# Side-chain swaps in an antibody Fv against a bacterial winged helix-turn-helix protein

A leucine following three consecutive serines marked the site on this target, a bacterial winged helix-turn-helix domain-containing protein. The binder was an antibody Fv. All structures and changes in binding came from computation, not from experiment.

Target sequence: MQYLEEYVYQKIWSELSDTDRNVLFALEGKEEMKIKDLRDKINMSSSLFSTYRDRLEKKGLIDTSKYGFIGLLLPRFSNFVEKQR

Starting Fv: VH: EVQLVESGGGVVQPGRSLRLSCAASGFTFSNDDMHWVRQAPGKGLEWVAVIHYGGTFKYYADSVKGRFTISRDNSKSTLYLQMNNLRAEDTAVYYCAREPDDDDDDDGRPRYRLDYWGQGTLVTVSS VL: QSVLTQPPSVSAAPGQKVTISCSGSSSNIGRRGVSWYQQLPGTAPKLLIYDNKRRPSGIPDRFSGSKSGTSATLGITGLQTGDEADYYCGTQESSEFKTVFGGGTKLTVL

Co-folded model of the target and the binder:
């Protein structure tokens, strides 16, 4: 199971833009962060950030179910992201 | 009073270049994203490009990607559109428009709008 | 064709009500707020409605907006001859950096 997950994560990662990856890096492995704090950290307008959030949500990489919050959906993907720094 | 004034339009031959300017006043230009929207004679609105208020992120319609470059000079409160390799289908009135940044930290749902528009500048691409 | 679909024209008499429809998809109207613009003859577009139903300052309450699923509607009551214009809906594509507009609706006040 671990090897299959990392194979899938490598494929997903290869398809992300540099900005997609920077948003994921800015989450710092957290399962929950205020959208305001993340936007301030990466200096994005609301409109621009909203587009990257929707892209990453569509790929199943982030959790936006809690109003005003964002986080990594899968803890094991969090570890994978940190290895890519 | 918010004002946006486009300039730089004119008649050019296909394959030539033009640079449009949009002078902004009455607001803090560096806080807002800026757009170019065009309208061919007798046709509807077509979005062209956007530039983020910091100037780093720029996005284009497929029809102009690779030929047009949006830029801004926040110290001069001025938005630009460099249009290279112009084609007949680029003939249009070009508007600049402001997208205010909702600096509300509420829900991550932008209240997208182009709340102020210039009066436009005509670009005619004709042999 | 425009990404968002509007009727090409509508008409009604002064004092009456009209609605203008705007059909999109789950990737735009279904996930993002809709704005409406009025373009009087020979002028630039002007924002009438944003975030589906909000009116900017200075827009009278006889202009209204709503959204249901992947469709949006602009309502205009108490029609005046000065309302004769082209009306456009606009929104963003979710997960893409694109603004999309409808093809426009010509309102004639007879």
């Amino acid at each position: 199971m671990q090897y299959l997950e990392e194979y899938v994560y490598q494929k997903i990662w290869s398809e992300l833009s540099d900005t997609d990856r920077n948003v994921l890096f800015a989450l710092e492995g957290k399962e929950e962060m205020k959208i305001k704090d993340l936007r301030d950290k990466i200096n994005m307008s609301s409109s621009l950030f909203s587009t990257y959030r929707d892209r990453l949500e569509k790929k199943g990489l982030i959790d936006t179910s809690k109003y005003g919050f964002i986080g990594l959906l899968l803890p094991r993907f969090s570890n994978f992201v940190e290895k890519q720094r | 009073e918010v004002q946006l004034v486009e300039s730089g339009g004119g008649v050019v031959q296909p394959g030539r270049s033009l640079r449009l300017s949009c002078a902004a006043s009455g607001f803090t230009f560096s806080n807002d994203d800026m757009h170019w929207v065009r309208q061919a004679p007798g046709k509807g609105l077509e979005w062209v490009a956007v530039i983020h208020y910091g100037g780093t992120f720029k996005y284009y319609a497929d029809s102009v990607k690779g030929r047009f470059t949006i830029s801004r000079d926040n110290s001069k409160s001025t938005l630009y559109l460099q249009m290279n390799n112009l084609r007949a289908e680029d003939t249009a009135v070009y508007y600049c428009a402001r997208e205010p940044d909702d600096d509300d930290d509420d829900d991550g749902r932008p209240r997208y709008r182009l709340d102020y528009w210039g009066q436009g500048t005509l670009v005619t691409v004709s042999s | 064709q425009s990404v968002l679909t509007q009727p090409p024209s509508v008409s009604a008499a002064p004092g009456q009500k009209v609605t203008i429809s705007c059909s999109g998809s789950s990737s735009n109207i279904g996930r993002r707020g809709v704005s409406w613009y009025q373009q009087l003859p020979g002028t630039a577009p002007k924002l009438l409605i944003y975030d589906n139903k909000r009116r900017p300052s200075g827009i009278p309450d006889r202009f209204s907006g709503s959204k249901s699923g992947t469709s949006a509607t602009l309502g205009i009551t108490g029609l005046q001859t000065g309302d004769e214009a082209d009306y456009y809906c606009g929104t963003q594509e979710s997960s893409e950096f694109k603004t999309v507009f409808g093809g426009g609706t010509k309102l004639t006040v007879l």

Fv residues carry H: (heavy) or L: (light) and are numbered sequentially along each chain; unprefixed residues belong to the target. Initially, H:His52, H:Phe57, H:Tyr59 and L:Phe97 surrounded Leu48, while H:Asp33, H:Glu99 and H:Asp101 hydrogen-bonded to the Ser45–Ser47 stretch. Each mutant was built on and compared with the template, the best design up to that point.

## H:H52Q and H:D106E

The double mutant H:H52Q with H:D106E came out ahead in the prediction and became the template. In CDR-H2, H:Gln52 kept the histidine's packing on Leu48 but moved its hydrogen bond from the backbone of Ser45 to that of Asn43. In CDR-H3, H:Asp106 had only grazed Tyr67 and Gly68, whereas H:Glu106 bonded to Tyr67 through its own backbone. Either swap could have been responsible.

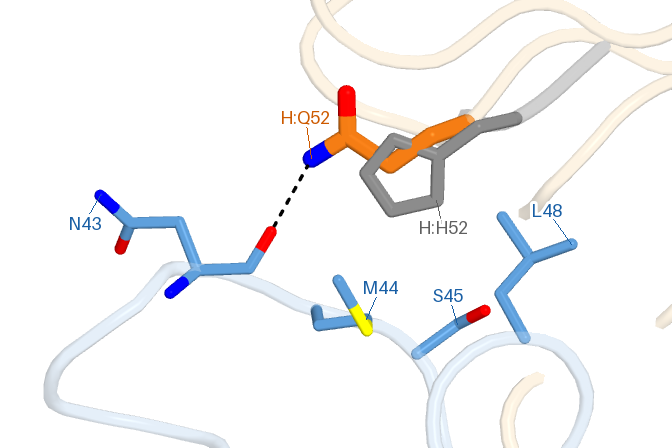
H:H52Q beside Asn43, Met44, Ser45 and Leu48, with the old side chain gray, the new one orange and target residues blue. Here and below, any dashes link polar atoms that lie close in one sampled model; the text counts only contacts that most of the models share.

## H:Y53V and L:S95N

Combining H:Y53V with L:S95N left the prediction about level, and neither was kept. H:Tyr53 had lain across Asn43, Met44 and Ser45, but the smaller valine reached only Ser45. In CDR-L3, asparagine lost the serine's marginal contacts. New hydrogen bonds elsewhere, including H:Gln52 to Ser45, may have offset the losses.

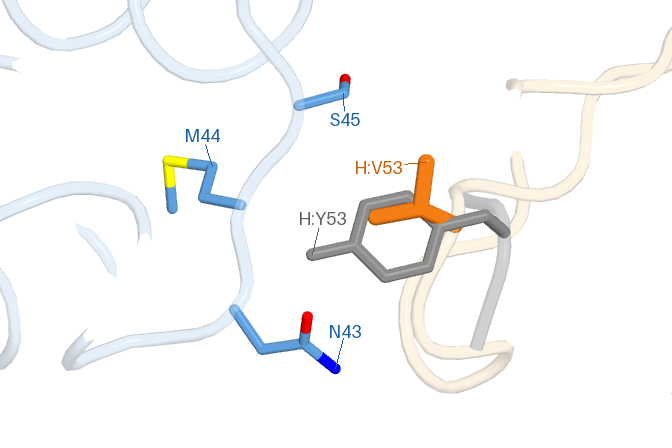
H:Y53V beside Asn43, Met44 and Ser45.

## H:Y53A

H:Y53A fell behind in the prediction and was dropped. No reliable pose emerged, so its contacts could not be read. A methyl group may have been too small to cover the Asn43–Ser45 loop as tyrosine had.

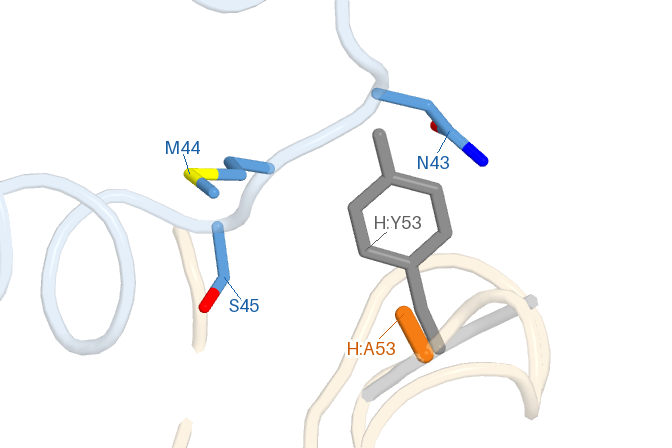
H:Y53A with Asn43, Met44 and Ser45.

## H:D33E

With H:D33E, in CDR-H1, the mutant came out behind in the prediction and was discarded. Aspartate had hydrogen-bonded to Ser45, while the glutamate mutant could not be placed with confidence. Since the charge was unchanged, the extra methylene may have overshot a closely spaced partner.

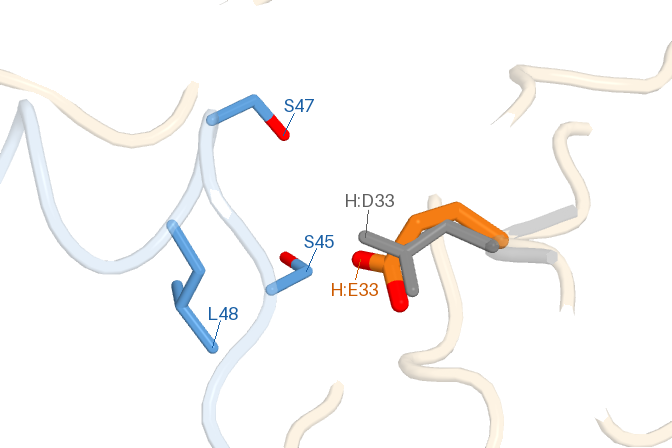
H:D33E near Ser45, Ser47 and Leu48.

## H:R111P

The CDR-H3 swap H:R111P came out far ahead in the prediction and was carried forward. Neither residue contacted the target steadily, but the surrounding loop changed its contacts. H:Asp101 and the H:Asp102 backbone gained hydrogen bonds to Ser46, and the H:Asp103 backbone gained one to Lys36, although H:Asp101 lost its salt bridge with Arg39. Proline restricts backbone rotation and plausibly favored a loop shape suited to the site.

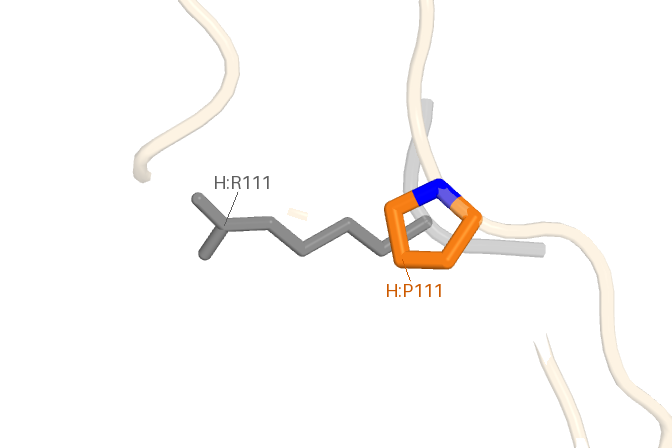
H:R111P, with no target residue close enough to be drawn.

## L:R32Y

L:R32Y, in CDR-L1, landed far behind in the prediction and was rejected. Arginine had formed a salt bridge with Asp54, packed on Ser50 and hydrogen-bonded to that serine's side chain and backbone. Tyrosine retained only packing and a hydrogen bond at Asp54. A neutral ring apparently could not replace a cation with several hydrogen-bond donors.

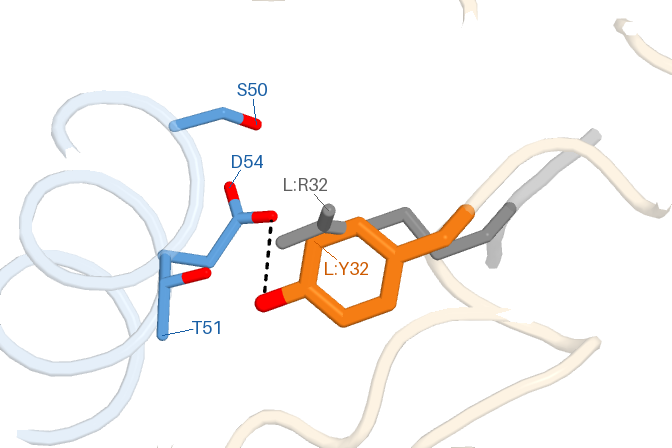
L:R32Y beside Ser50, Thr51 and Asp54.

## L:F97M

The prediction put L:F97M behind, so the template stood. Phenylalanine had packed on Ser47 and Leu48; methionine shifted to Leu48 and Thr51. A flexible chain may have fitted this surface less well than a flat ring. H:Asp105 also lost its salt bridge and backbone bond to Arg39.

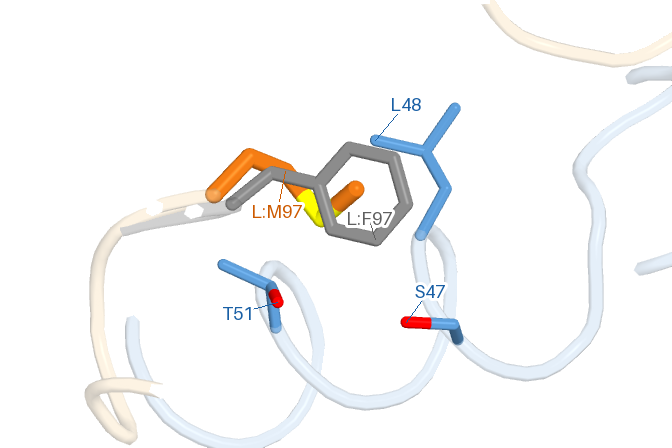
L:F97M beside Ser47, Leu48 and Thr51.

## H:Q52H and H:E106D

Reversing the first swaps with H:Q52H and H:E106D put the mutant far behind in the prediction, and it was set aside. Histidine bonded to the backbone of Ser45 instead of Asn43, while either acid at H:106 packed on Tyr67. H:Asp105 lost its hold on Arg39, though H:Asp101 regained a salt bridge there. The Gln–Glu pair thus seemed to matter alongside H:Pro111 too.

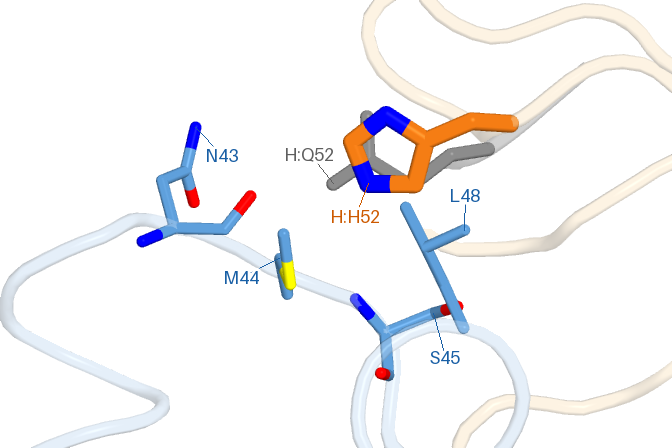
H:Q52H with Asn43, Met44, Ser45 and Leu48.

## H:D33N

H:D33N ran about even in the prediction and was not adopted. Asparagine, similar in size to aspartate but neutral, preserved the hydrogen bond to Ser45. Taken with the glutamate mutant, this suggested that length mattered more than charge here.

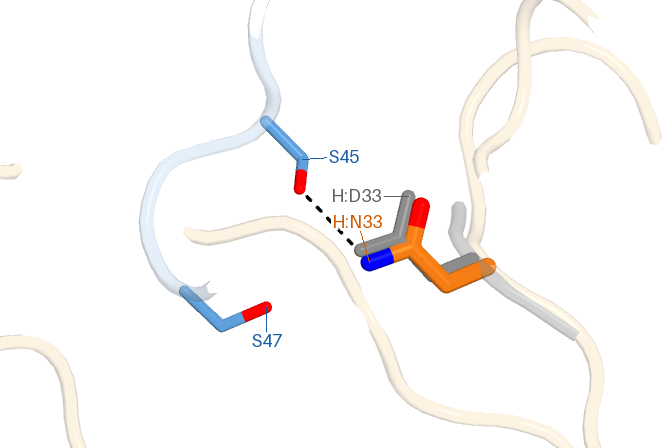
H:D33N near Ser45 and Ser47.

## H:G108R and H:Y112F

Together, H:G108R and H:Y112F came out far behind in the prediction and were abandoned. Arginine reached Thr64 and made a backbone bond to Arg53, where glycine had only skimmed the surface. Phenylalanine lost the tyrosine's faint contact with Ser47. Meanwhile, CDR-H3 backbone bonds to Lys36 and Arg39 disappeared, as did H:Phe57 packing on Leu48. Replacing the flexible glycine might have distorted the loop, but the missing hydroxyl could also have contributed.

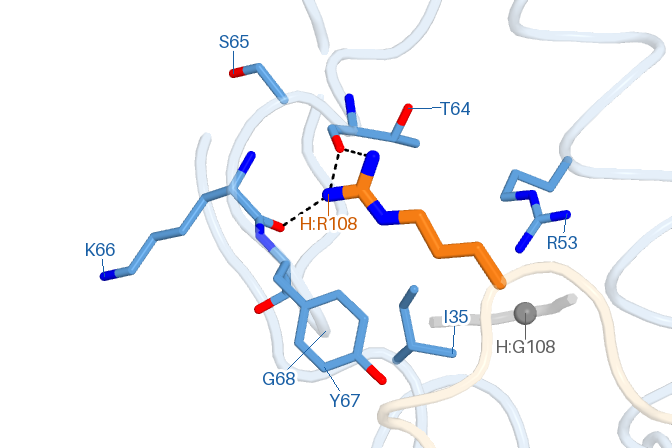
H:G108R among Ile35, Arg53, Thr64, Tyr67 and neighboring residues.

## L:S95L

L:S95L moved ahead in the prediction and gave the next template. Leucine kept the serine's backbone hydrogen bond to Arg55 and added packing on Asp54, Arg55 and Lys58. Although charged at their tips, these helix residues have aliphatic stems, which probably offered leucine a nonpolar surface. Nearby, L:Phe97 gained contact with Thr51.

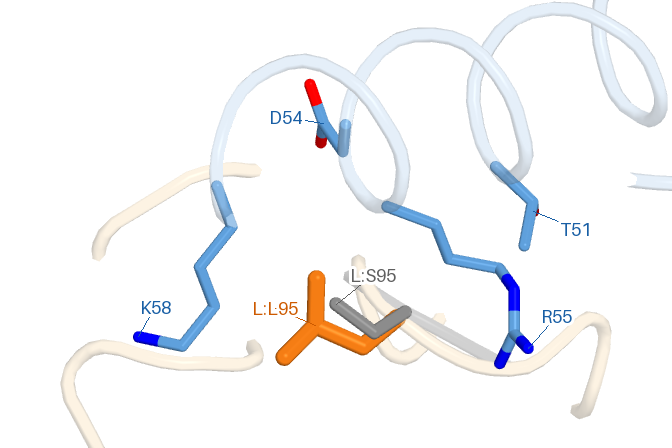
L:S95L beside Thr51, Asp54, Arg55 and Lys58.

## H:F57L

The CDR-H2 mutant H:F57L finished behind in the prediction and was not retained. Leucine packed on Met44 and Leu48 just as phenylalanine had, so the local contacts did not explain the result. Farther away, salt bridges from H:Asp105 to Arg39 and from L:Arg31 to Glu57 were lost, perhaps because the smaller side chain seated the Fv differently.

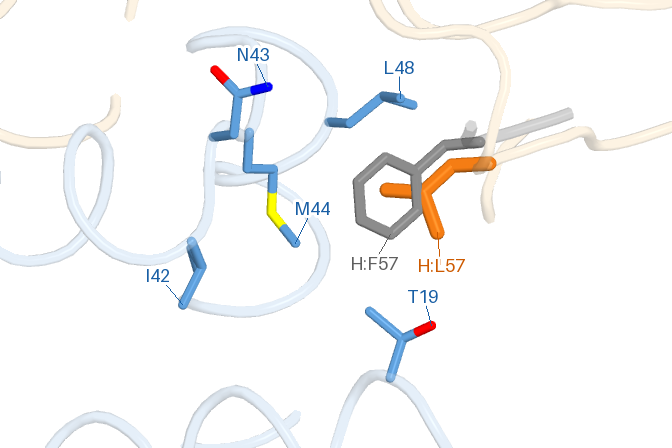
H:F57L near Thr19, Ile42, Asn43, Met44 and Leu48.

## H:F57L and H:D103K

Pairing H:F57L with H:D103K also came out behind in the prediction, leaving the template unchanged. Leucine again contacted Met44 and Leu48. H:Asp103 had made a backbone bond to Arg39 but sat near the like-charged Asp40. Lysine removed that repulsion, yet lost the bond and only brushed Lys36 and Arg39. It did not rescue the leucine swap.

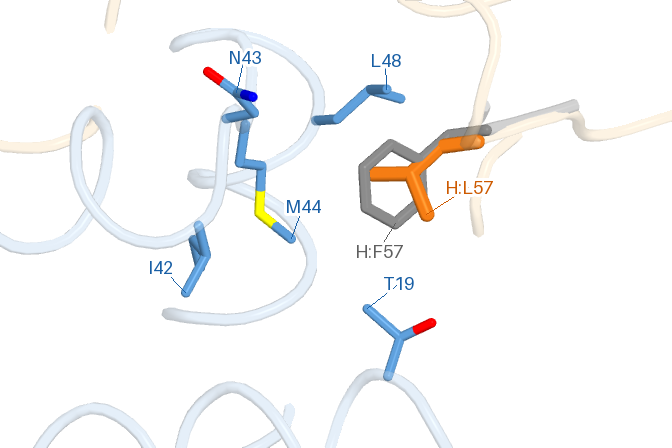
H:F57L in the double mutant, with Thr19, Ile42, Asn43, Met44 and Leu48.

## L:Q92R

For L:Q92R the prediction was essentially a tie, and glutamine stayed. It had hydrogen-bonded to Ser47 and Thr51, both of which arginine scarcely touched. The contacts did not reveal why this loss cost so little.

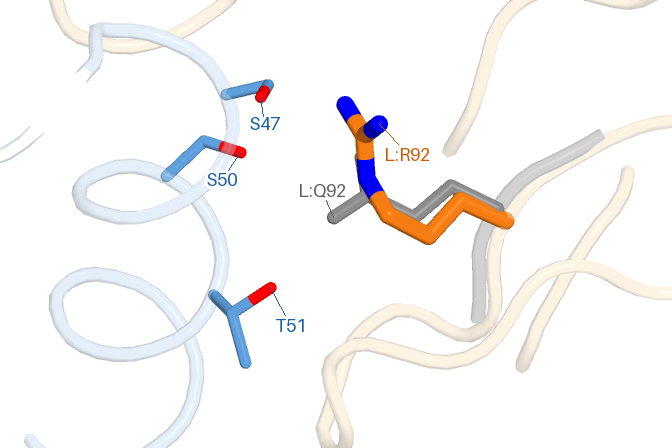
L:Q92R near Ser47, Ser50 and Thr51.

## H:Y53W and H:D103K

H:Y53W combined with H:D103K came out ahead in the prediction, and both entered the template. Tryptophan packed on Asn43 and Ser45, where tyrosine had covered Met44 and Ser45. Here H:Lys103 kept the backbone bond to Arg39 while shedding the like-charge pairing with Asp40. The broader ring, the relieved repulsion or both may have helped.

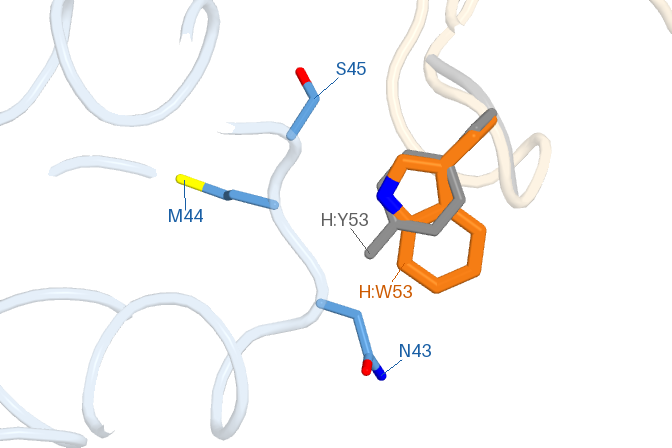
H:Y53W beside Asn43, Met44 and Ser45.

## H:Q52H and H:E106D on the H:Trp53 template

Repeating H:Q52H with H:E106D left the mutant behind in the prediction, so the template was retained. This time histidine kept the bond to the Asn43 backbone, and H:Asp106 engaged Tyr67 more closely than glutamate had. However, both H:52 and H:Phe57 lost their packing on Leu48, which may have outweighed that gain.

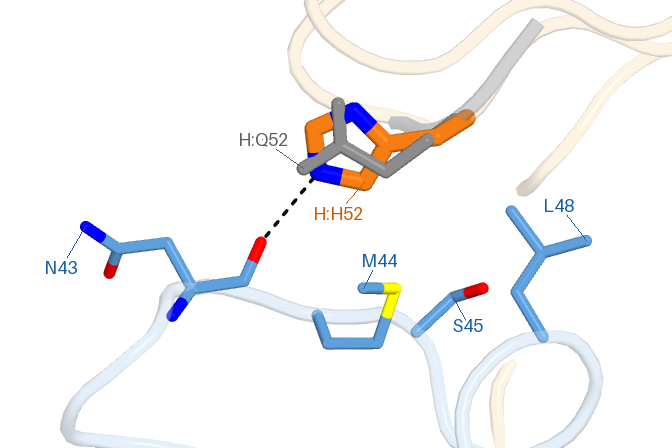
H:Q52H on this template, with Asn43, Met44, Ser45 and Leu48.

## The resulting design

The best design carried H:H52Q, H:Y53W, H:D103K, H:D106E, H:R111P and L:S95L. It came out far ahead of the starting Fv in the prediction, with a confidently modelled interface.

Final Fv: VH: EVQLVESGGGVVQPGRSLRLSCAASGFTFSNDDMHWVRQAPGKGLEWVAVIQWGGTFKYYADSVKGRFTISRDNSKSTLYLQMNNLRAEDTAVYYCAREPDDKDDEDGRPPYRLDYWGQGTLVTVSS VL: QSVLTQPPSVSAAPGQKVTISCSGSSSNIGRRGVSWYQQLPGTAPKLLIYDNKRRPSGIPDRFSGSKSGTSATLGITGLQTGDEADYYCGTQESLEFKTVFGGGTKLTVL

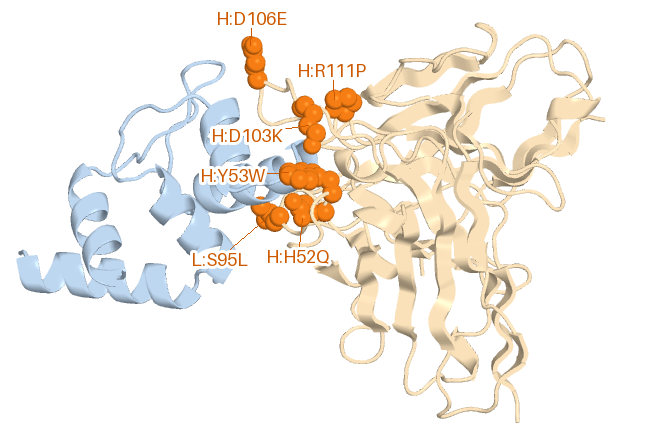
The final complex, with the target pale blue, the binder pale orange and side chains differing from the start as orange spheres.

## What the target wants

The predictions favored aromatic packing around Leu48, supplied by H:Phe57, H:Tyr59 and L:Phe97, and a large ring at H:53 over the Asn43–Ser45 loop. The serines were met by hydrogen-bond acceptors at H:33, H:99 and H:101, with H:33 best kept short, whether Asp or Asn. Along the helix, the predictions preferred arginine at L:32 for Ser50 and Asp54, and leucine at L:95 against Asp54, Arg55 and Lys58. In CDR-H3 they favored proline at H:111, apparently for loop shape, with H:Asp105 pairing with Arg39. H:Gln52 with H:Glu106, and H:Trp53 with H:Lys103, were supported only as pairs.

The predictions argued against aliphatic replacements for H:Phe57 or L:Phe97, alanine at H:53, glutamate at H:33, tyrosine at L:32, and H:Arg108 combined with H:Phe112.